The target is ribonuclease VapC, from the Terrabacteria group.

Target sequence: MILPDINLLLYAHFSEFAQHGEARRWWQELLGGREPFGMPWSVSIGFLRLTTHPSKLTMPLTLEQAVVVVESWLSHPHVSALQPGSQHLSVLAEVLTAAGRGGNVVPDAHIAALAIEHDAEVHTNDRDFARFPGLRWSNPLQILA

Starting binder sequence: MKMSKKEKKKKKKEREELLKKAMITYKKLKELIKKGGGENSKEIDELMFELLDLWDEAAKLSQ

Computed backbone of the complex, before any changes:
Amino acid sequence: MILPDINLLLYAHFSEFAQHGEARRWWQELLGGREPFGMPWSVSIGFLRLTTHPSKLTMPLTLEQAVVVVESWLSHPHVSALQPGSQHLSVLAEVLTAAGRGGNVVPDAHIAALAIEHDAEVHTNDRDFARFPGLRWSNPLQILA
Amino acid sequence: MKMSKKEKKKKKKEREELLKKAMITYKKLKELIKKGGGENSKEIDELMFELLDLWDEAAKLSQ
């Protein structure tokens, strides 16, 4: 199962990002493929918040448009909306303890805990995910020259 | 670089046409989402990106 980070979704959907072309190809391959794909609610909610924010995009989406984009993702049979399981706080605490810090790390640690809980691999271009021991992650935007 | 009054009117009309296309695309996308992704998944993806492209193009004409 693949679990995407919000930054890759922003890049894939908006041409103002330098990473747009690579991220759009990655996203289209993922949606058109067979591999199980887990969409955390925290990522979907974050997408809604950031894409409708007047200072985060050059031209923000309307609420209606942001919702329809997320609806399009979740309409795919191989895409699952992920929720924390009954052990989520326990896994999160282990992840945070291993990282040795809280605060701004906690949102990333939540994603890491979800991935561990569901035996998923996080796709992200953020190397800070290396701080979580036992997490499987990769950067799908690396292109060989 | 300042645009003339004629150029501003032309861009406004182009933006209105793009927004009309976006509304048609949006309505079709909503219909397909209701039916579910399965056999419609490819068309849902294509319409979603078409909508984003139309919106982005229209936004550039309003600046």

All structures and changes in binding described here are predicted by computation, not measured.

## Variant 1: D53E

D53, on the binder's second helix, forms a salt bridge with target R24. Edited by D53E, the binder is predicted to bind more strongly, and this variant becomes the running best. E53 keeps the bridge, while binder F49 gains contact with target H13 and binder D56 loses a hydrogen bond to target S15. The extra methylene may let the carboxylate reach the arginine more comfortably.

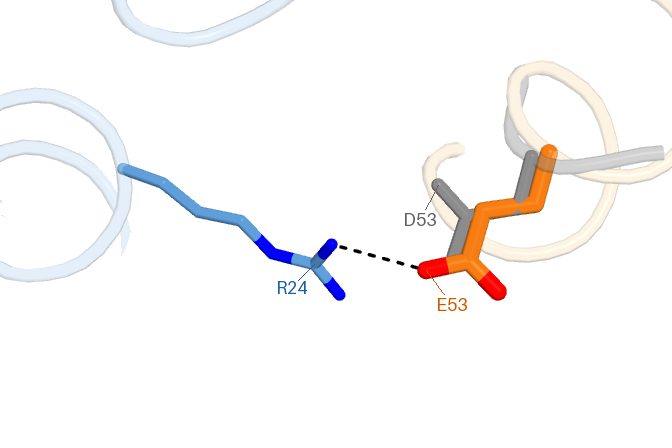
D53E beside target R24, with the old side chain in gray, the new one in orange and the target residue in blue. Dashes in these pictures mark polar contacts in a single prediction; the text follows the consensus of the predictions, so the two can differ.

## Variant 2: D45R

Binder D45, on the same helix, touches target L31 and hydrogen-bonds to H76. After D45R the modelled interface is plausibly more stable, so the mutation joins D53E in the running best. R45 keeps the hydrogen bond and lies against target L31, G32 and H76, and binder M48 and L52 gain contacts nearby. Arginine probably suits this spot because its long stem covers surface while its tip remains polar.

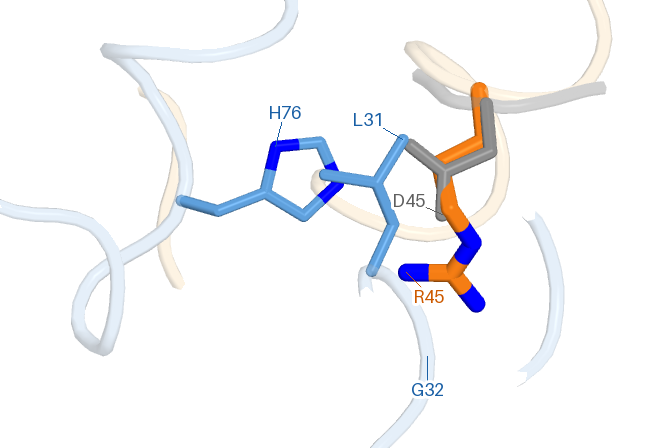
D45R with target L31, G32 and H76.

## Variant 3: R45A+F49Q+E53N+S62A

Binder F49 rests against target R24, W27 and Q28, between the contacts made by R45 and E53; S62 has no lasting partner. Given R45A+F49Q+E53N+S62A, predicted binding drops sharply. A45 and Q49 only graze the target, and N53 loses the salt bridge. Stripping so much from one helix face likely explains the fall, though no single mutation can be blamed.

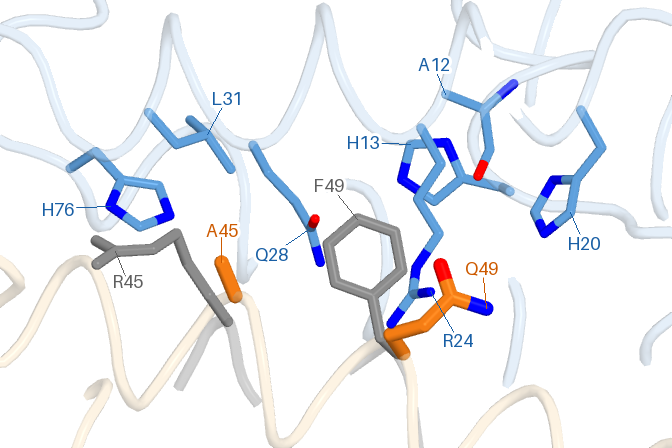
F49Q and R45A with target A12, H13, H20, R24, Q28, L31 and H76.

## Variant 4: D56G

In the running best, binder D56 hydrogen-bonds to target S15, including its backbone. Carrying D56G, the design is probably a much weaker binder. G56 loses these bonds and merely brushes target M59. Glycine offers the target's loop no polar side chain, and its flexibility may also loosen the binder's helix.

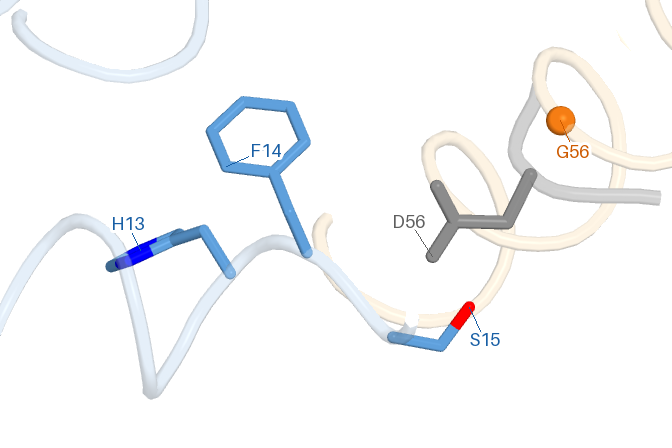
D56G with target H13, F14 and S15.

## Variant 5: L29I+G38E+R45L+E53K

Binder L29, on the first helix, touches target V68, and G38, in the loop, skims S75 and P77. R45 and E53 meet target H76 and R24, respectively. With L29I+G38E+R45L+E53K, the binder is expected to hold the target far less firmly. E38 reaches P77 and L45 touches Q28 and L31, but I29 and K53 have no stable partner. Losing the bond to H76 and placing a positive charge near R24 may both contribute.

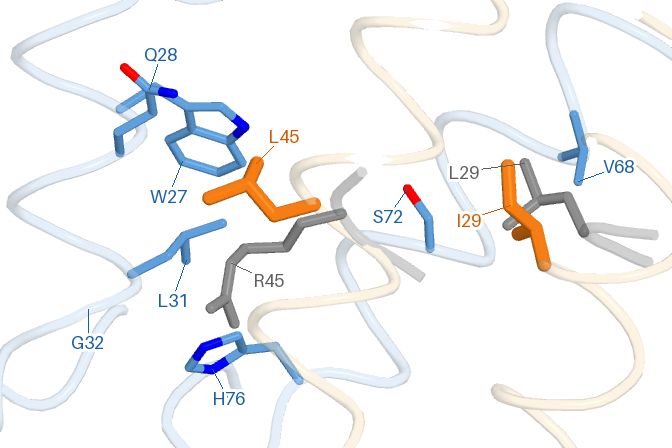
R45L and L29I with target W27, Q28, L31, G32, V68, S72 and H76.

## Variant 6: Y26R+R45K+L51S+A58Q

Binder Y26 lies against target E64 and V68, and R45 spans L31, G32 and H76. Binder L51 grazes target Q65 and V68, while A58 grazes M59. Compared with the running best, Y26R+R45K+L51S+A58Q shows a large loss of predicted affinity. The binder cannot be placed reliably on the target, so there are no contacts to interpret. Exchanging an aromatic ring and a leucine for polar groups is one possible cause.

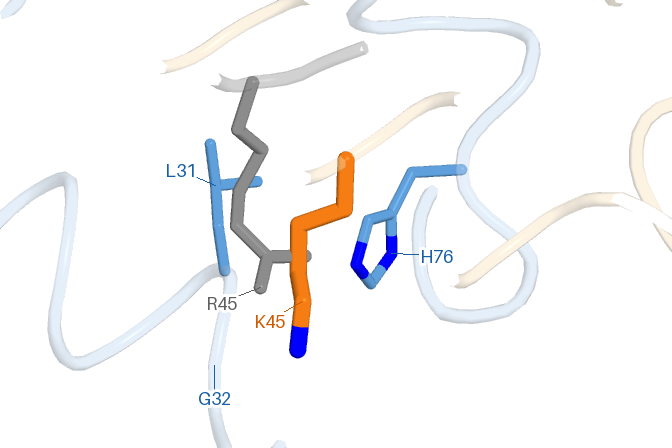
R45K with target L31, G32 and H76.

## Variant 7: D56N

Binder D56 uses its carboxylate to engage target S15. If edited by D56N, the binder should, by prediction, bind about as strongly, and the running best keeps D56. N56 hydrogen-bonds to the backbone of target H13 and S15 and touches F14. Set beside D56G, this suggests that the position needs hydrogen bonding more than it needs a charge.

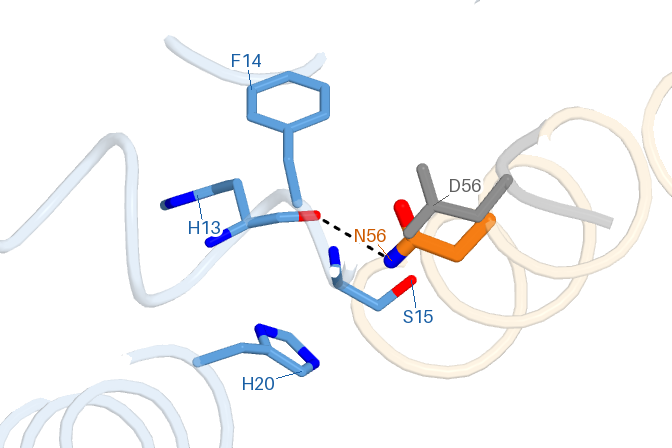
D56N with target H13, F14, S15 and H20.

## Variant 8: I33H+R45W+M48H+L52R

Binder I33 touches target E71 and S72, and R45 bonds to H76. Binder M48 and L52 together cover target H13, F14, L61, V69, S72 and W73. After I33H+R45W+M48H+L52R, the computed interface is plausibly far less stable. No trustworthy bound arrangement emerges. Polar and charged groups are probably costly to bury in this largely nonpolar patch, although the mutations' effects cannot be separated.

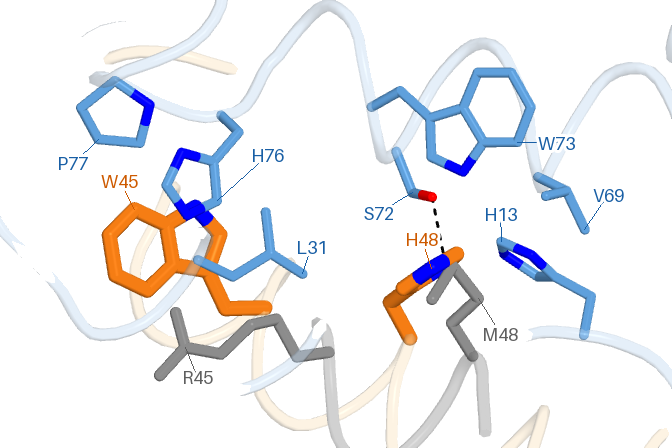
M48H and R45W with target H13, L31, V69, S72, W73, H76 and P77.

## Variant 9: G37R

G37, in the loop between the binder's helices, makes only glancing contact with target S75. Given G37R, predicted binding drops steeply. R37 skims target S75, H76 and P77 without forming hydrogen bonds, and binder R45, M48 and L52 each lose contact with part of the target. In this setting, the loop may give up glycine's conformational freedom and get little back.

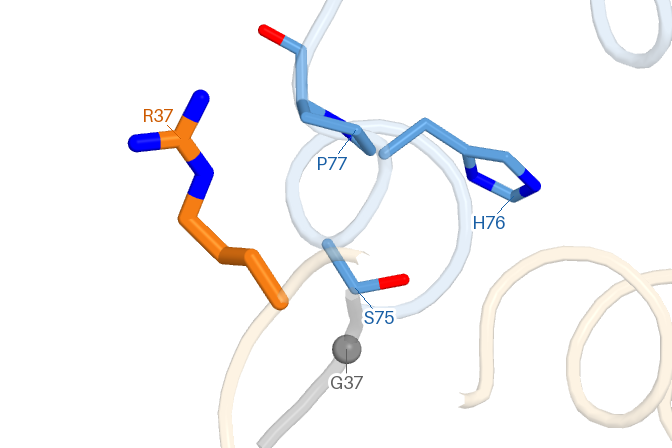
G37R with target S75, H76 and P77.

## Variant 10: G38L+S41Q+R45L+L51Y

Binder S41 and R45 both touch target H76, while G38 sits lightly by S75 and P77, and L51 by Q65 and V68. Carrying G38L+S41Q+R45L+L51Y, the design is probably a far weaker binder than the running best. L38 and Q41 reach target P77, and Y51 hydrogen-bonds to Q65. However, L45 lacks the bond to H76, binder M48 leaves target S72 and W73, and binder D56 nears the like-charged target E16. These costs may outweigh the new contacts.

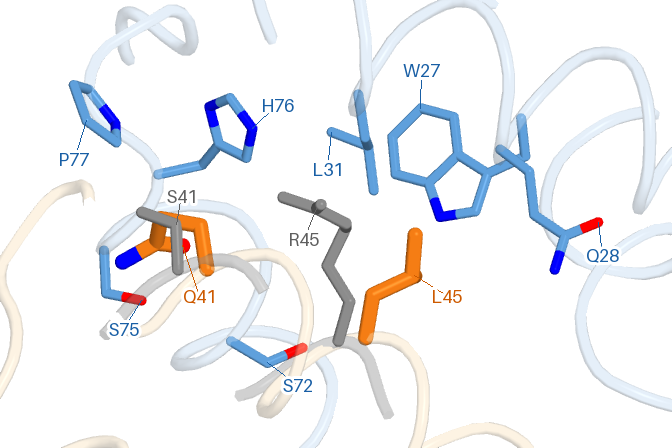
R45L and S41Q with target W27, Q28, L31, S72, S75, H76 and P77.

## Variant 11: L29M

Binder L29 makes a nonpolar contact with target V68. With L29M, the modelled binder holds the target much less firmly. M29 still touches V68, but binder I33 loses target S72, and R45 and L52 also shed contacts. Leucine's particular shape may help seat the helices, though the contacts hardly account for so large a change.

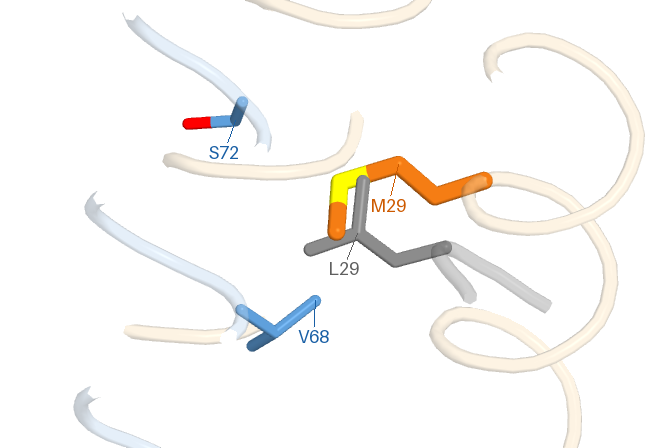
L29M with target V68 and S72.

## Variant 12: Y26R

The ring of binder Y26 lies across target E64 and V68. Relative to the running best, Y26R shows a large loss of computed affinity. R26 scarcely reaches V68 and forms no salt bridge with E64, while binder L29 also leaves V68. The flat ring apparently provides packing that a flexible, charged chain cannot, even with an acidic partner nearby.

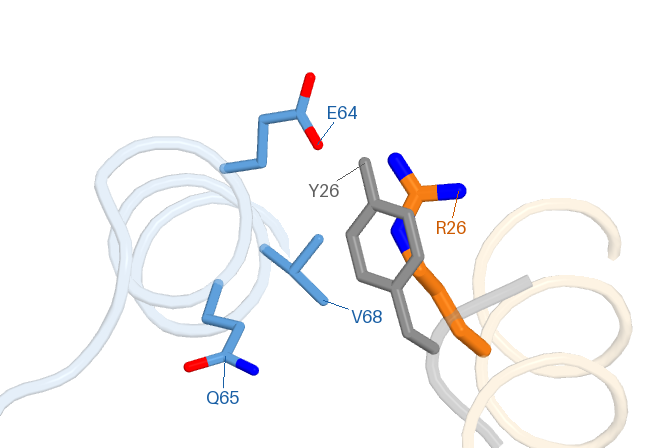
Y26R with target E64, Q65 and V68.

## Variant 13: L19Y+F49W+L52M+A59Y

Binder L19 grazes target M59, and binder A59 rests against it. Binder F49 covers target R24, W27 and Q28, and L52 covers H13, F14, L61 and V69. Edited by L19Y+F49W+L52M+A59Y, the binder is predicted to bind far less strongly. W49 keeps the same partners and Y59 bonds to the backbone of target T58, but Y19 has no lasting contact and M52 loses L61 and V69. Thinner central packing may matter, although no mutation is isolated.

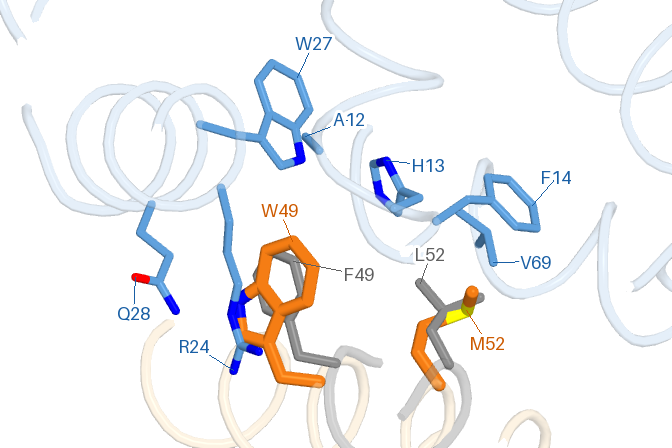
F49W and L52M with target A12, H13, F14, R24, W27, Q28 and V69.

## Variant 14: E53W

Binder E53 pairs with the positive charge of target R24. After E53W, the modelled interface is plausibly much less stable. Tryptophan can stack against arginine, but W53 finds no persistent contact. The lost salt bridge is the likely cause, consistent with the earlier variants containing N53 and K53.

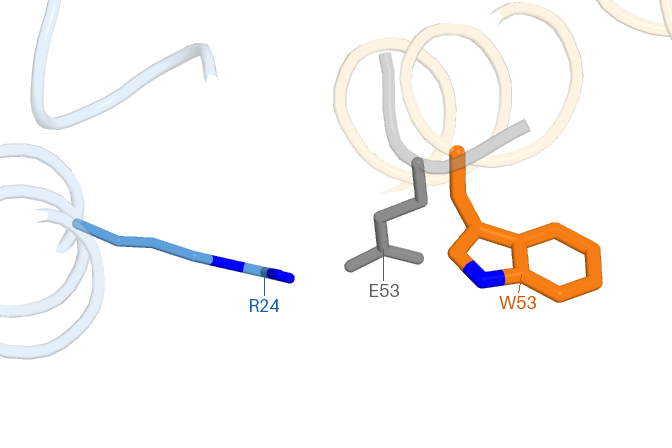
E53W with target R24.

## Variant 15: I44Q

I44, early in the binder's second helix, sits against target S72. Given I44Q, predicted binding falls a long way. Q44 hydrogen-bonds to target S75 and H76, but no longer lies against S72, and binder Y26 and L29 lose contacts. The new bonds apparently cannot replace isoleucine's nonpolar bulk, which may also support the binder's fold.

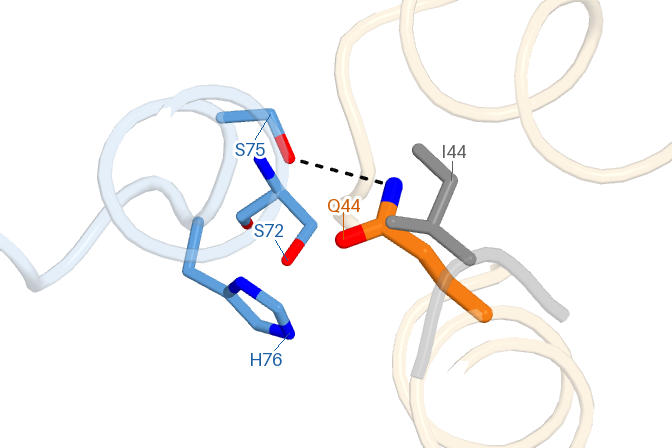
I44Q with target S72, S75 and H76.

## Variant 16: L51T

Binder L51 only just reaches target Q65 and V68. Carrying L51T, the design is probably a much weaker binder. T51 has no consistent target contact; binder M48 loses target V69, and binder L52 loses F14. Threonine is smaller, more polar and less suited to a helix, so it may support these neighbors poorly.

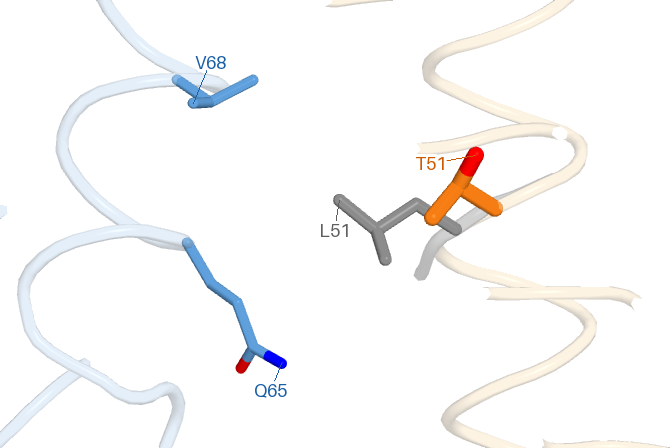
L51T with target Q65 and V68.

## Variant 17: I44V

Binder I44 presents a branched, nonpolar side chain to target S72. With I44V, the binder is expected to hold the target far less firmly. V44 still touches S72, but binder R45, M48 and L52 lose target G32, W73 and F14, respectively. Those losses recur in unrelated variants and explain little here. Together with I44Q, the result suggests that both size and nonpolar character matter.

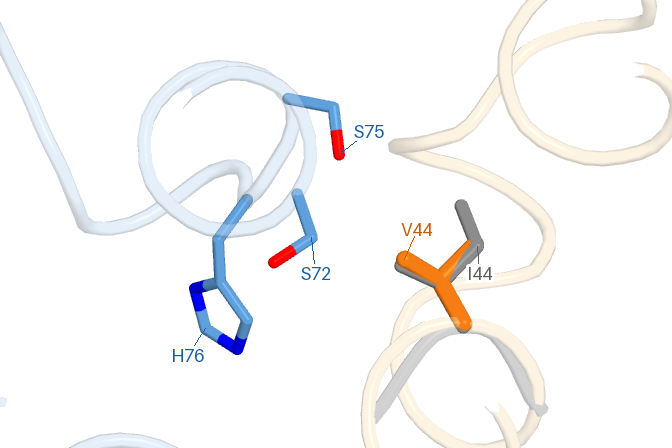
I44V with target S72, S75 and H76.

## Variant 18: G37R+S41P+L51F+L52F

Binder G37 grazes target S75, and S41 touches H76. Binder L51 lies just within reach of target Q65 and V68, while L52 covers H13, F14, L61 and V69. Compared with the running best, G37R+S41P+L51F+L52F shows a gain in predicted affinity and is carried forward.

R37 now hydrogen-bonds to the backbone of target L74, H76, P77 and V79, and P41 makes a backbone hydrogen bond with H76. F51 reaches target L61, F52 keeps leucine's partners, and binder Y26 gains hydrogen bonds to target E64. Since G37R alone fared much worse, its effect appears to depend on context. Proline may set the start of the helix so that arginine can reach the target's backbone, and the rings may fill the interface more fully, but none can be credited separately.

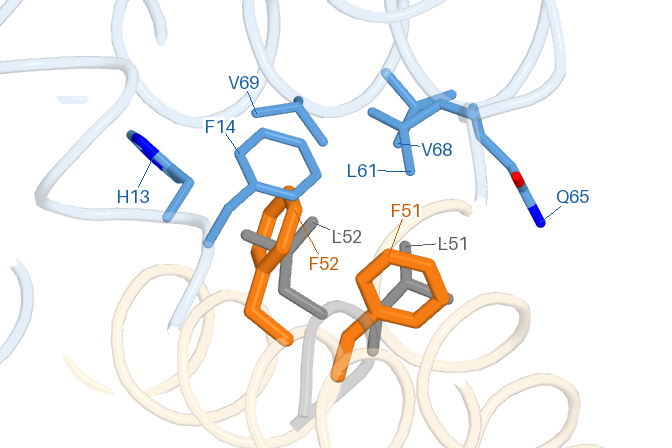
L52F and L51F with target H13, F14, L61, Q65, V68 and V69.

## What the target asks of a binder

The best design overall carries G37R+S41P+D45R+L51F+L52F+D53E. Its interface is modelled with confidence, and it is predicted to bind far better than the starting design.

Final binder sequence: MKMSKKEKKKKKKEREELLKKAMITYKKLKELIKKGRGENPKEIRELMFEFFELWDEAAKLSQ

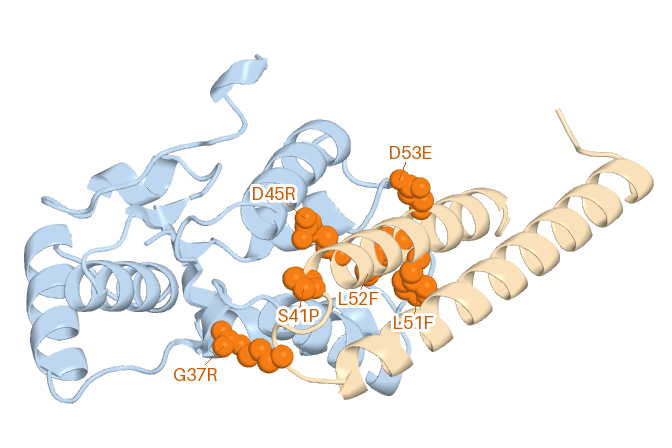
The whole final complex, with the target in pale blue, the binder in pale orange and the side chains that differ from the start as orange spheres.

The predictions favor a nonpolar center on the binder's second helix. M48, F49, F51, F52 and W55 cover the target surface around H13, F14, W27, L61, V69 and W73, with isoleucine at 44 against target S72. On the binder's first helix, they favor keeping tyrosine at 26 and leucine at 29, both against target V68.

Around this center, the predictions favor specific polar partners: glutamate at binder position 53 for target R24, aspartate or asparagine at 56 for the loop at target S15, and arginine at 45, lying along target L31 and G32. Arginine at 37 can engage the target backbone from L74 to V79, but is favored only in the company of P41, F51 and F52.

They disfavor removing the acid at binder position 53, placing glycine at 56, and trading nonpolar packing at 26, 44 or 51 for polar side chains. Even conservative mutations such as L29M and I44V are predicted to be costly, and a new hydrogen bond is no assurance of a gain when the surrounding packing is lost.